# Substitutions in a nanobody against a chitin-binding domain

A loop tryptophan, held by the framework of the starting nanobody, marks this site on a chitin-binding type-2 domain-containing protein from Schizophora. All structures and binding effects described here are computed, not measured.

Target sequence: MSSPNKQNTEYAGEPGCKTLEEIHKAFRHFWDPTGYWECKAQGQRAKLKRCPQSQLFSGSKGKCVHYTEWEWSEPEDPPSKP

Starting nanobody: QLQLVESGGGLVQPGGSLRLSCEASGFPISGYFMGWYRQAPGKQRELVAFIVFEDHTNYADSVKGRFTISRDNAKNTVYLQMNSLRPEDTAIYYCAAFNSSDISGPTYWGKGTPVTVSS

The two are predicted to dock like this:
Amino acid sequence: MSSPNKQNTEYAGEPGCKTLEEIHKAFRHFWDPTGYWECKAQGQRAKLKRCPQSQLFSGSKGKCVHYTEWEWSEPEDPPSKP
Amino acid sequence: QLQLVESGGGLVQPGGSLRLSCEASGFPISGYFMGWYRQAPGKQRELVAFIVFEDHTNYADSVKGRFTISRDNAKNTVYLQMNSLRPEDTAIYYCAAFNSSDISGPTYWGKGTPVTVSS
Repeated sequence: MSSPNKQNTEYAGEPGCKTLEEIHKAFRHFWDPTGYWECKAQGQRAKLKRCPQSQLFSGSKGKCVHYTEWEWSEPEDPPSKP
Repeated sequence: QLQLVESGGGLVQPGGSLRLSCEASGFPISGYFMGWYRQAPGKQRELVAFIVFEDHTNYADSVKGRFTISRDNAKNTVYLQMNSLRPEDTAIYYCAAFNSSDISGPTYWGKGTPVTVSS
């Protein structure tokens, strides 16, 4: 995140996984609701994961939900960034 | 070739209306979650409207009541009807398709269609 010349012109919500509160939590992808970020261990790069069939990631509930229960919410930055 | 192509953007006065179209080629939109996104200069890309199966829809708070997403599976096209346009709606508008049944399948993004709302 601190690299100003990287070719990542759009931050999609990837957590830094630098704090304990991020570990074992799921974080929304800022605009692809079929995916979410997961921190497996402190200091390791987050993994982009996909929701099961017919589900979308709910930022407010912190998990994938059936599309009939999904509602858009404004993205929020994770506690740390890569 | 698989692609999404947006059209219908342009210059419009505040309070005016535009209808954007997004035609898919090479895959049926009926199997995809479809969305409209926008990005203004110097700002982050944001969701505008999202449509899923049985035409279940969701909207960003900033456009609720003014914009309507719809689709016509027979024409393989998604629409965004934009009413009561404001200068802050000025952006490039993108169509996107997300596969709901193949979690490793591709997502698609259009090249965008510019919309300018200015007096």

Residues are numbered sequentially along each chain, not by an antibody scheme. Each variant is made from, and compared with, the best design so far.

## 1. Position 98

Leucine in place of Phe98 alters a CDR3 residue resting against target Asp32 and Thr34. The substitution is predicted to be neutral and is not kept. Leucine meets target Pro33 and Thr34, apparently an adequate replacement here.

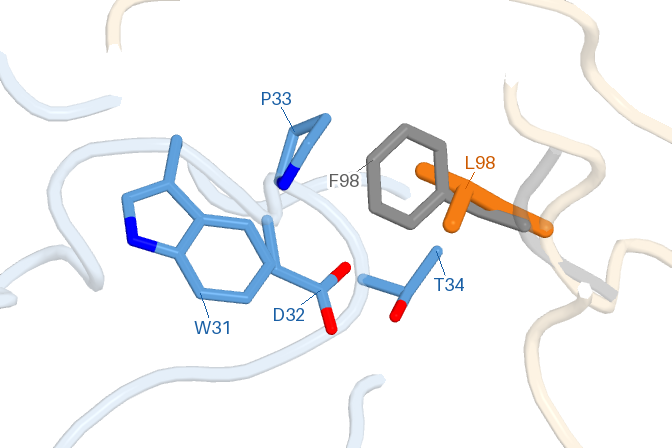
Leucine (orange) in place of Phe98 (gray), with target Trp31 to Thr34 (blue). Here and below, any dashes link polar atoms that lie close in one sampled model; the text goes by what most predictions agree on, which may be fewer bonds.

## 2. Positions 59 and 98

This variant has arginine in place of Tyr59, a CDR2 residue grazing target Trp72, and tryptophan in place of Phe98, beside target Asp32 and Thr34. Predicted affinity falls. Tryptophan adds a hydrogen bond to Asp32, but the nanobody shifts. The larger ring may fit poorly, though arginine could also be responsible.

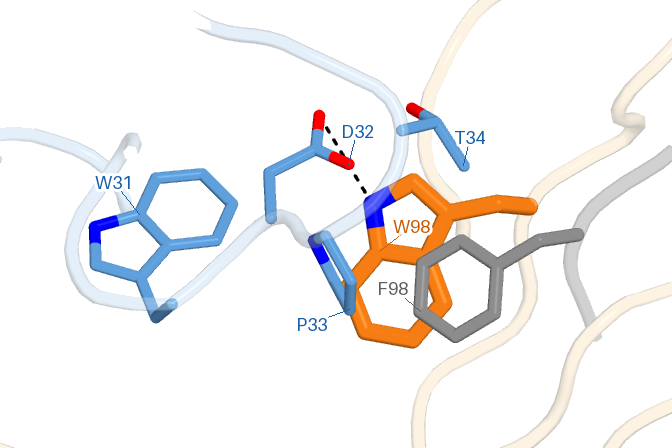
Tryptophan in place of Phe98, with target Trp31 to Thr34.

## 3. Positions 53 and 100

Proline in place of Phe53 alters a CDR2 contact with target Tyr67, and isoleucine in place of Ser100 alters a CDR3 residue hydrogen-bonded, backbone to backbone, to target Ser54. Predicted affinity holds steady, and neither is kept. Both contacts persist, and isoleucine reaches target Leu56 and Tyr67, possibly offsetting a cost of proline.

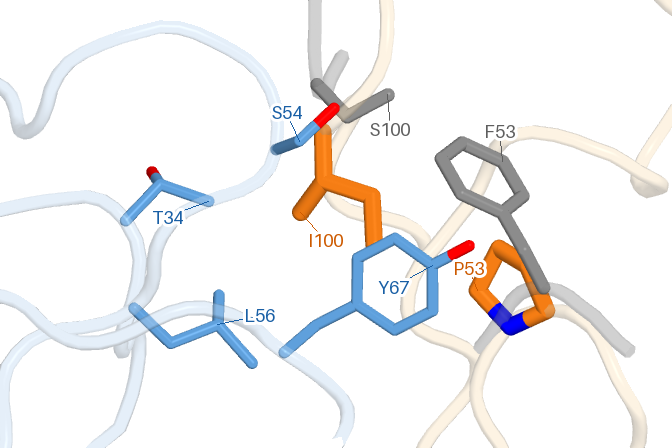
Proline in place of Phe53 and isoleucine in place of Ser100, with target Ser54, Leu56 and Tyr67.

## 4. Positions 58 and 98

In CDR2, Asn58 hydrogen-bonds to the backbone of target Trp70 and Trp72. Isoleucine in its place accompanies serine in place of Phe98, which covers target Asp32 and Thr34. The variant comes out behind in the prediction. The nanobody shifts, both hydrogen bonds disappear and serine only brushes Thr34; either loss could matter.

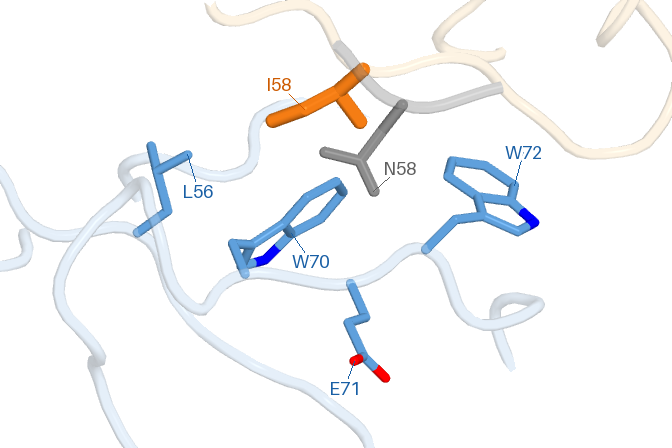
Isoleucine in place of Asn58, with target Trp70 to Trp72.

## 5. Positions 33 and 105

Tyrosine in place of Phe33 modifies a CDR1 ring touching target Thr34, Ser54, Leu56 and Tyr67. Threonine in place of Gly105 changes a CDR3 position without a stable partner. Predicted affinity rises, and both substitutions are carried forward.

Tyrosine stays against Thr34 and Leu56 and hydrogen-bonds to the Ser54 backbone, while threonine skims target Arg50. Binder Ala60 and Asp61 now meet target Trp72. A hydroxyl that adds a polar anchor to the ring is a plausible cause, but neither substitution is tested alone.

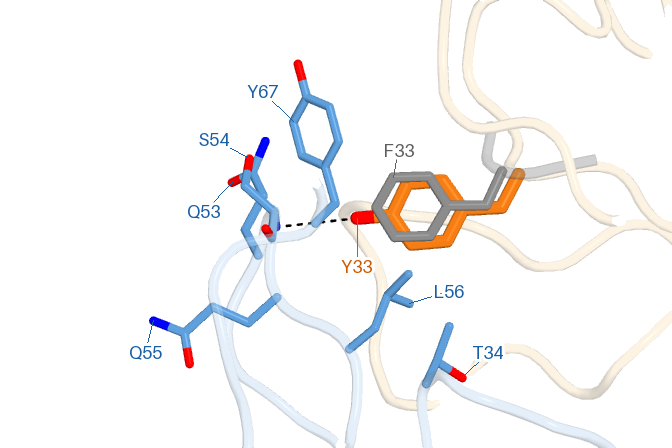
Tyrosine in place of Phe33, with target Thr34, Ser54, Leu56 and Tyr67.

## 6. Positions 52 and 100

Phenylalanine in place of Val52, a CDR2 neighbor of target Tyr67, is paired with isoleucine in place of Ser100, which now only grazes target Gln53 and Ser54. The pair is predicted to be deleterious. Phenylalanine additionally reaches target Leu56 and Trp70, but binder Tyr33 loses target Thr34, perhaps through crowding. Isoleucine gains no contact and may share the cost.

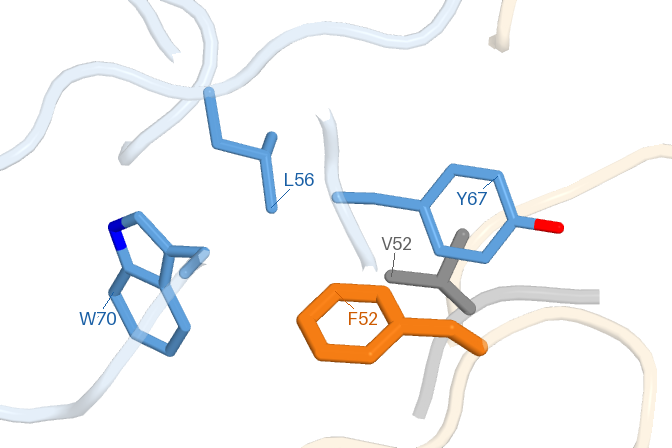
Phenylalanine in place of Val52, with target Leu56, Tyr67 and Trp70.

## 7. Position 100

With leucine in place of Ser100, lightly touching target Gln53 and Ser54, predicted affinity decreases. Leucine settles against target Thr34, suggesting that added hydrophobic contact here is not enough to help.

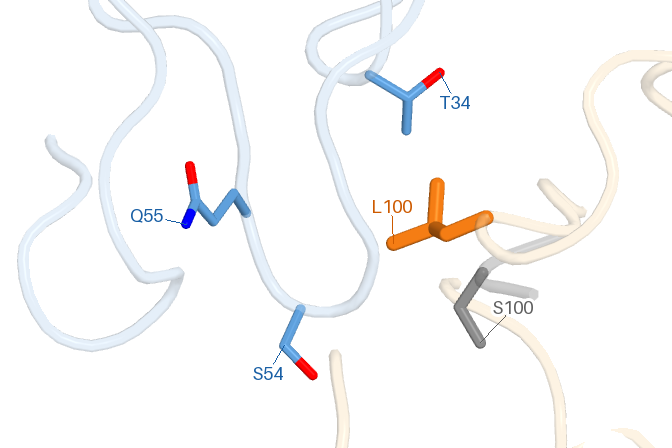
Leucine in place of Ser100, with target Thr34, Ser54 and Gln55.

## 8. Position 53

Leucine in place of Phe53 changes a side chain lying against target Tyr67. Predicted affinity falls sharply. Leucine still touches Tyr67, so the contacts do not explain the loss.

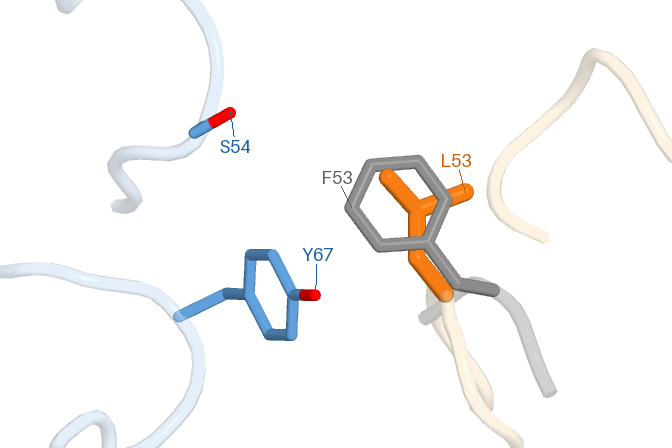
Leucine in place of Phe53, with target Ser54 and Tyr67.

## 9. Position 98

Asparagine is put in place of Phe98, which now rests on target Asp32 and Pro33. This variant comes out far behind in the prediction. Asparagine makes only glancing contacts, and target Trp72 loses both its contact with binder Leu47 and its hydrogen bond with binder Asn58. A small polar group probably cannot cover this patch.

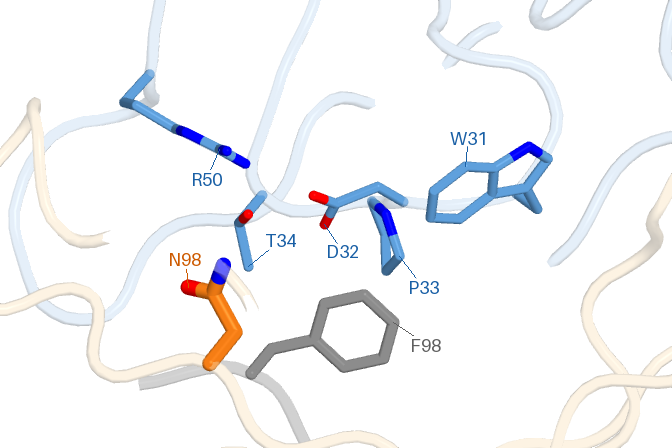
Asparagine in place of Phe98, with target Asp32, Thr34 and Arg50.

## 10. Positions 33 and 58

Threonine in place of Tyr33 and phenylalanine in place of Asn58 change the residues hydrogen-bonded to the target backbone at Ser54 and at Trp70 and Trp72, respectively. The combination is predicted to be strongly deleterious. The nanobody shifts, threonine scarcely reaches target Thr34, and phenylalanine lies against target Leu56, Tyr67 and Trp70. That packing apparently cannot replace the lost anchors.

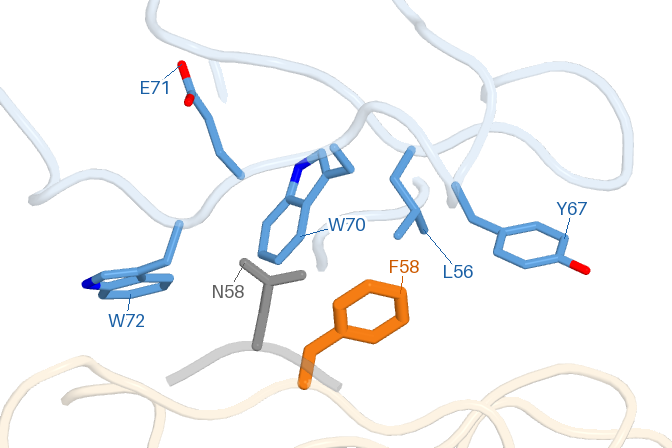
Phenylalanine in place of Asn58, with target Leu56, Tyr67 and Trp70.

## 11. Position 58

Histidine in place of Asn58 exchanges the amide bridging target Trp70 and Trp72 for a polar ring. Predicted affinity decreases. Only the hydrogen bond to Trp70 survives, and binder Ala60 and Asp61 leave Trp72. Histidine seems to imitate the amide only partly.

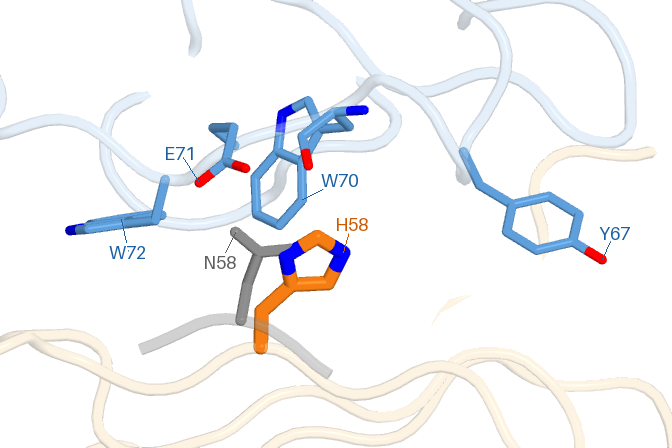
Histidine in place of Asn58, with target Trp70 to Trp72.

## 12. Position 100

Proline in place of Ser100, at the fringe of target Gln53 and Ser54, comes out behind in the prediction. Proline grazes only Gln53, and binder Phe50 loses target Trp70. Its constrained backbone may suit this part of CDR3 poorly.

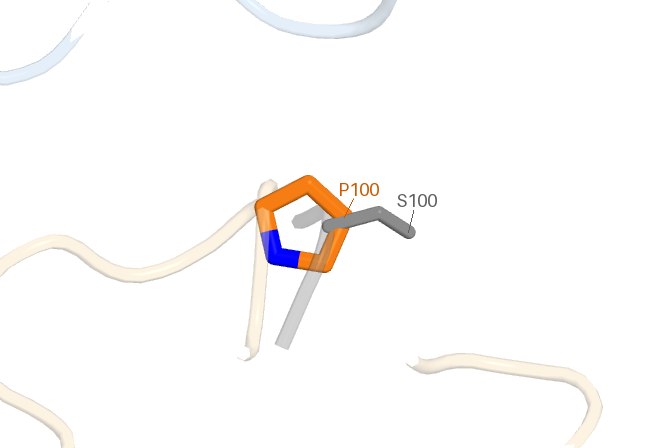
Proline in place of Ser100.

## 13. Position 58

Methionine in place of Asn58 puts a flexible, nonpolar chain where the amide bonds to target Trp70 and Trp72. Predicted affinity falls steeply. Methionine touches Trp70 but makes neither hydrogen bond, which probably explains why it costs more than histidine.

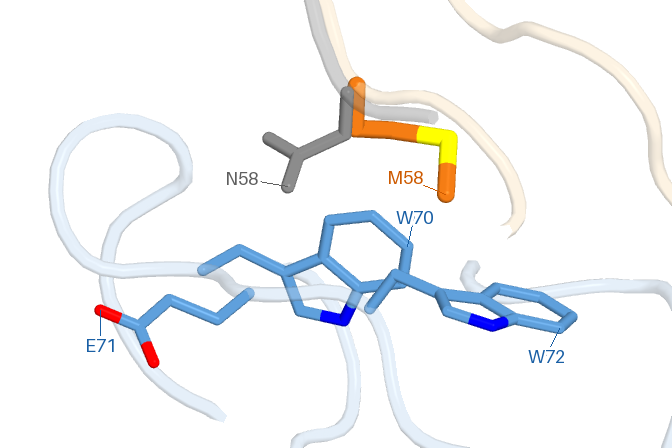
Methionine in place of Asn58, with target Trp70 to Trp72.

## 14. Position 59

Isoleucine in place of Tyr59, a marginal neighbor of target Trp72, is predicted to be deleterious. Isoleucine has no lasting target contact, and Trp72 loses its hydrogen bond with binder Asn58 and its contacts with binder Ala60 and Asp61. Tyrosine may help hold this stretch in position.

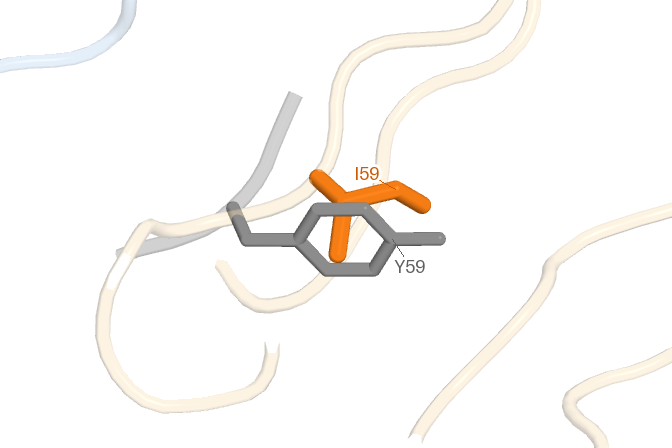
Isoleucine in place of Tyr59.

## 15. Position 98

Leucine in place of Phe98 returns, now in a design where the ring covers target Asp32 and Pro33. Predicted affinity decreases. Leucine touches target Asp32 and Thr34, while binder Phe50 loses target Trp70. Its earlier neutrality suggests that tolerance depends on the surrounding binder residues.

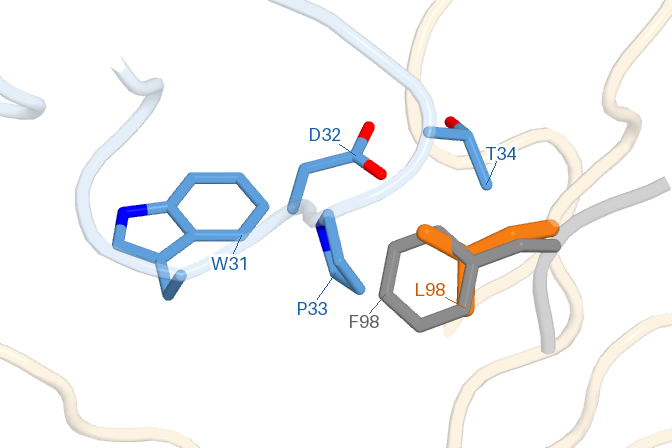
Leucine in place of Phe98, with target Trp31 to Thr34.

## 16. Position 102

Proline in place of Asp102 changes a CDR3 residue with no consistent target contact. Predicted affinity increases, and the substitution is carried forward. Proline fits against target Pro52 and Gln53, although binder Ile103 leaves target Arg50. The gain may reflect this new packing, a stiffer loop or both.

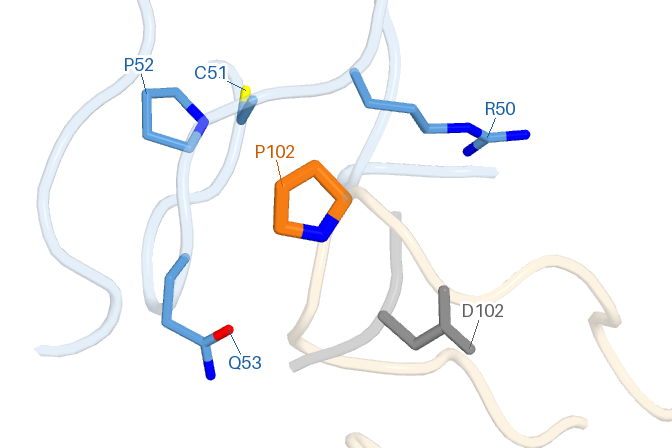
Proline in place of Asp102, the old binder overlaid on the new pose, with target Arg50 to Gln53.

## 17. Positions 52 and 53

Alanine in place of Val52 and leucine in place of Phe53 shrink two side chains touching target Tyr67. The pair is predicted to be neutral and is not kept. Both still touch Tyr67, which gains a contact with binder His56 and loses its hydrogen bond with binder Glu54. The contacts leave unclear why leucine is tolerated here but not in variant 8.

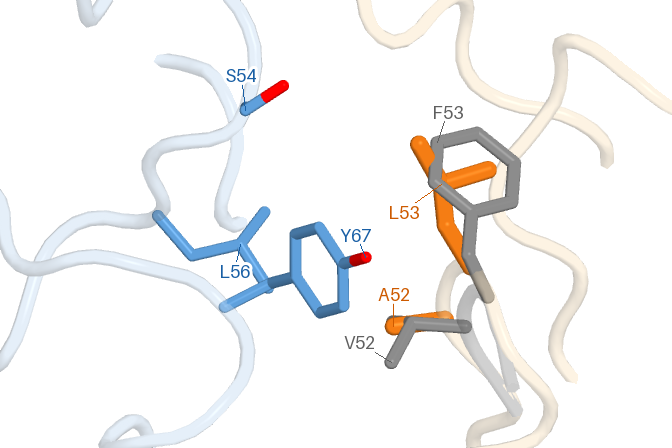
Alanine in place of Val52 and leucine in place of Phe53, with target Ser54, Leu56 and Tyr67.

## The resulting design

Variant 16, carrying Tyr33, Pro102 and Thr105, is the best overall. It comes out far ahead of the starting nanobody in the prediction, with moderate confidence in the modelled interface.

Final sequence: QLQLVESGGGLVQPGGSLRLSCEASGFPISGYYMGWYRQAPGKQRELVAFIVFEDHTNYADSVKGRFTISRDNAKNTVYLQMNSLRPEDTAIYYCAAFNSSPISTPTYWGKGTPVTVSS

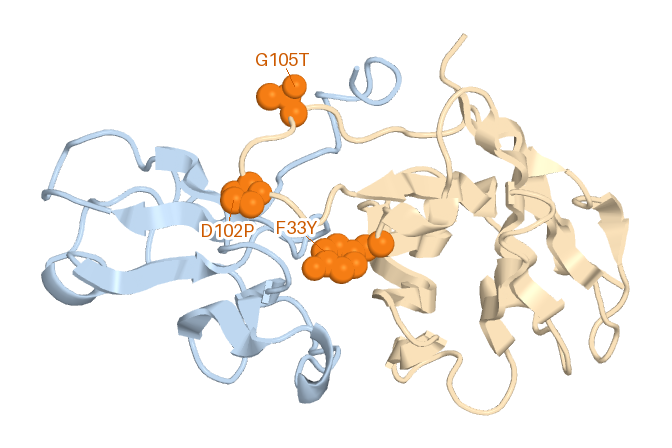
The final complex, with the target pale blue, the binder pale orange and side chains that differ from the start as orange spheres.

## What this target wants from a binder

The modelled interface rests on the target's aromatic residues. Target Trp31 is held by binder Tyr37 and Trp109, target Trp70 by binder Phe50 and Asn58, and target Trp72 by binder Leu47, Ala60 and Asp61. Binder residues 52 to 54 engage target Tyr67, and binder Arg45 forms a salt bridge with target Glu10.

On the binder, the predictions favor asparagine at 58 for its two hydrogen bonds to the target backbone, with tyrosine retained at 59. They also favor phenylalanine at 98, serine at 100, proline at 102, and tyrosine at 33 together with threonine at 105. Valine and phenylalanine remain the safest choices at 52 and 53, where tolerance appears to depend on context.

The predictions disfavor nonpolar residues or histidine at 58, small polar residues at 98, and leucine or proline at 100. Extra bulk at 52 or 98, tried only in pairs, adds contacts without a predicted benefit.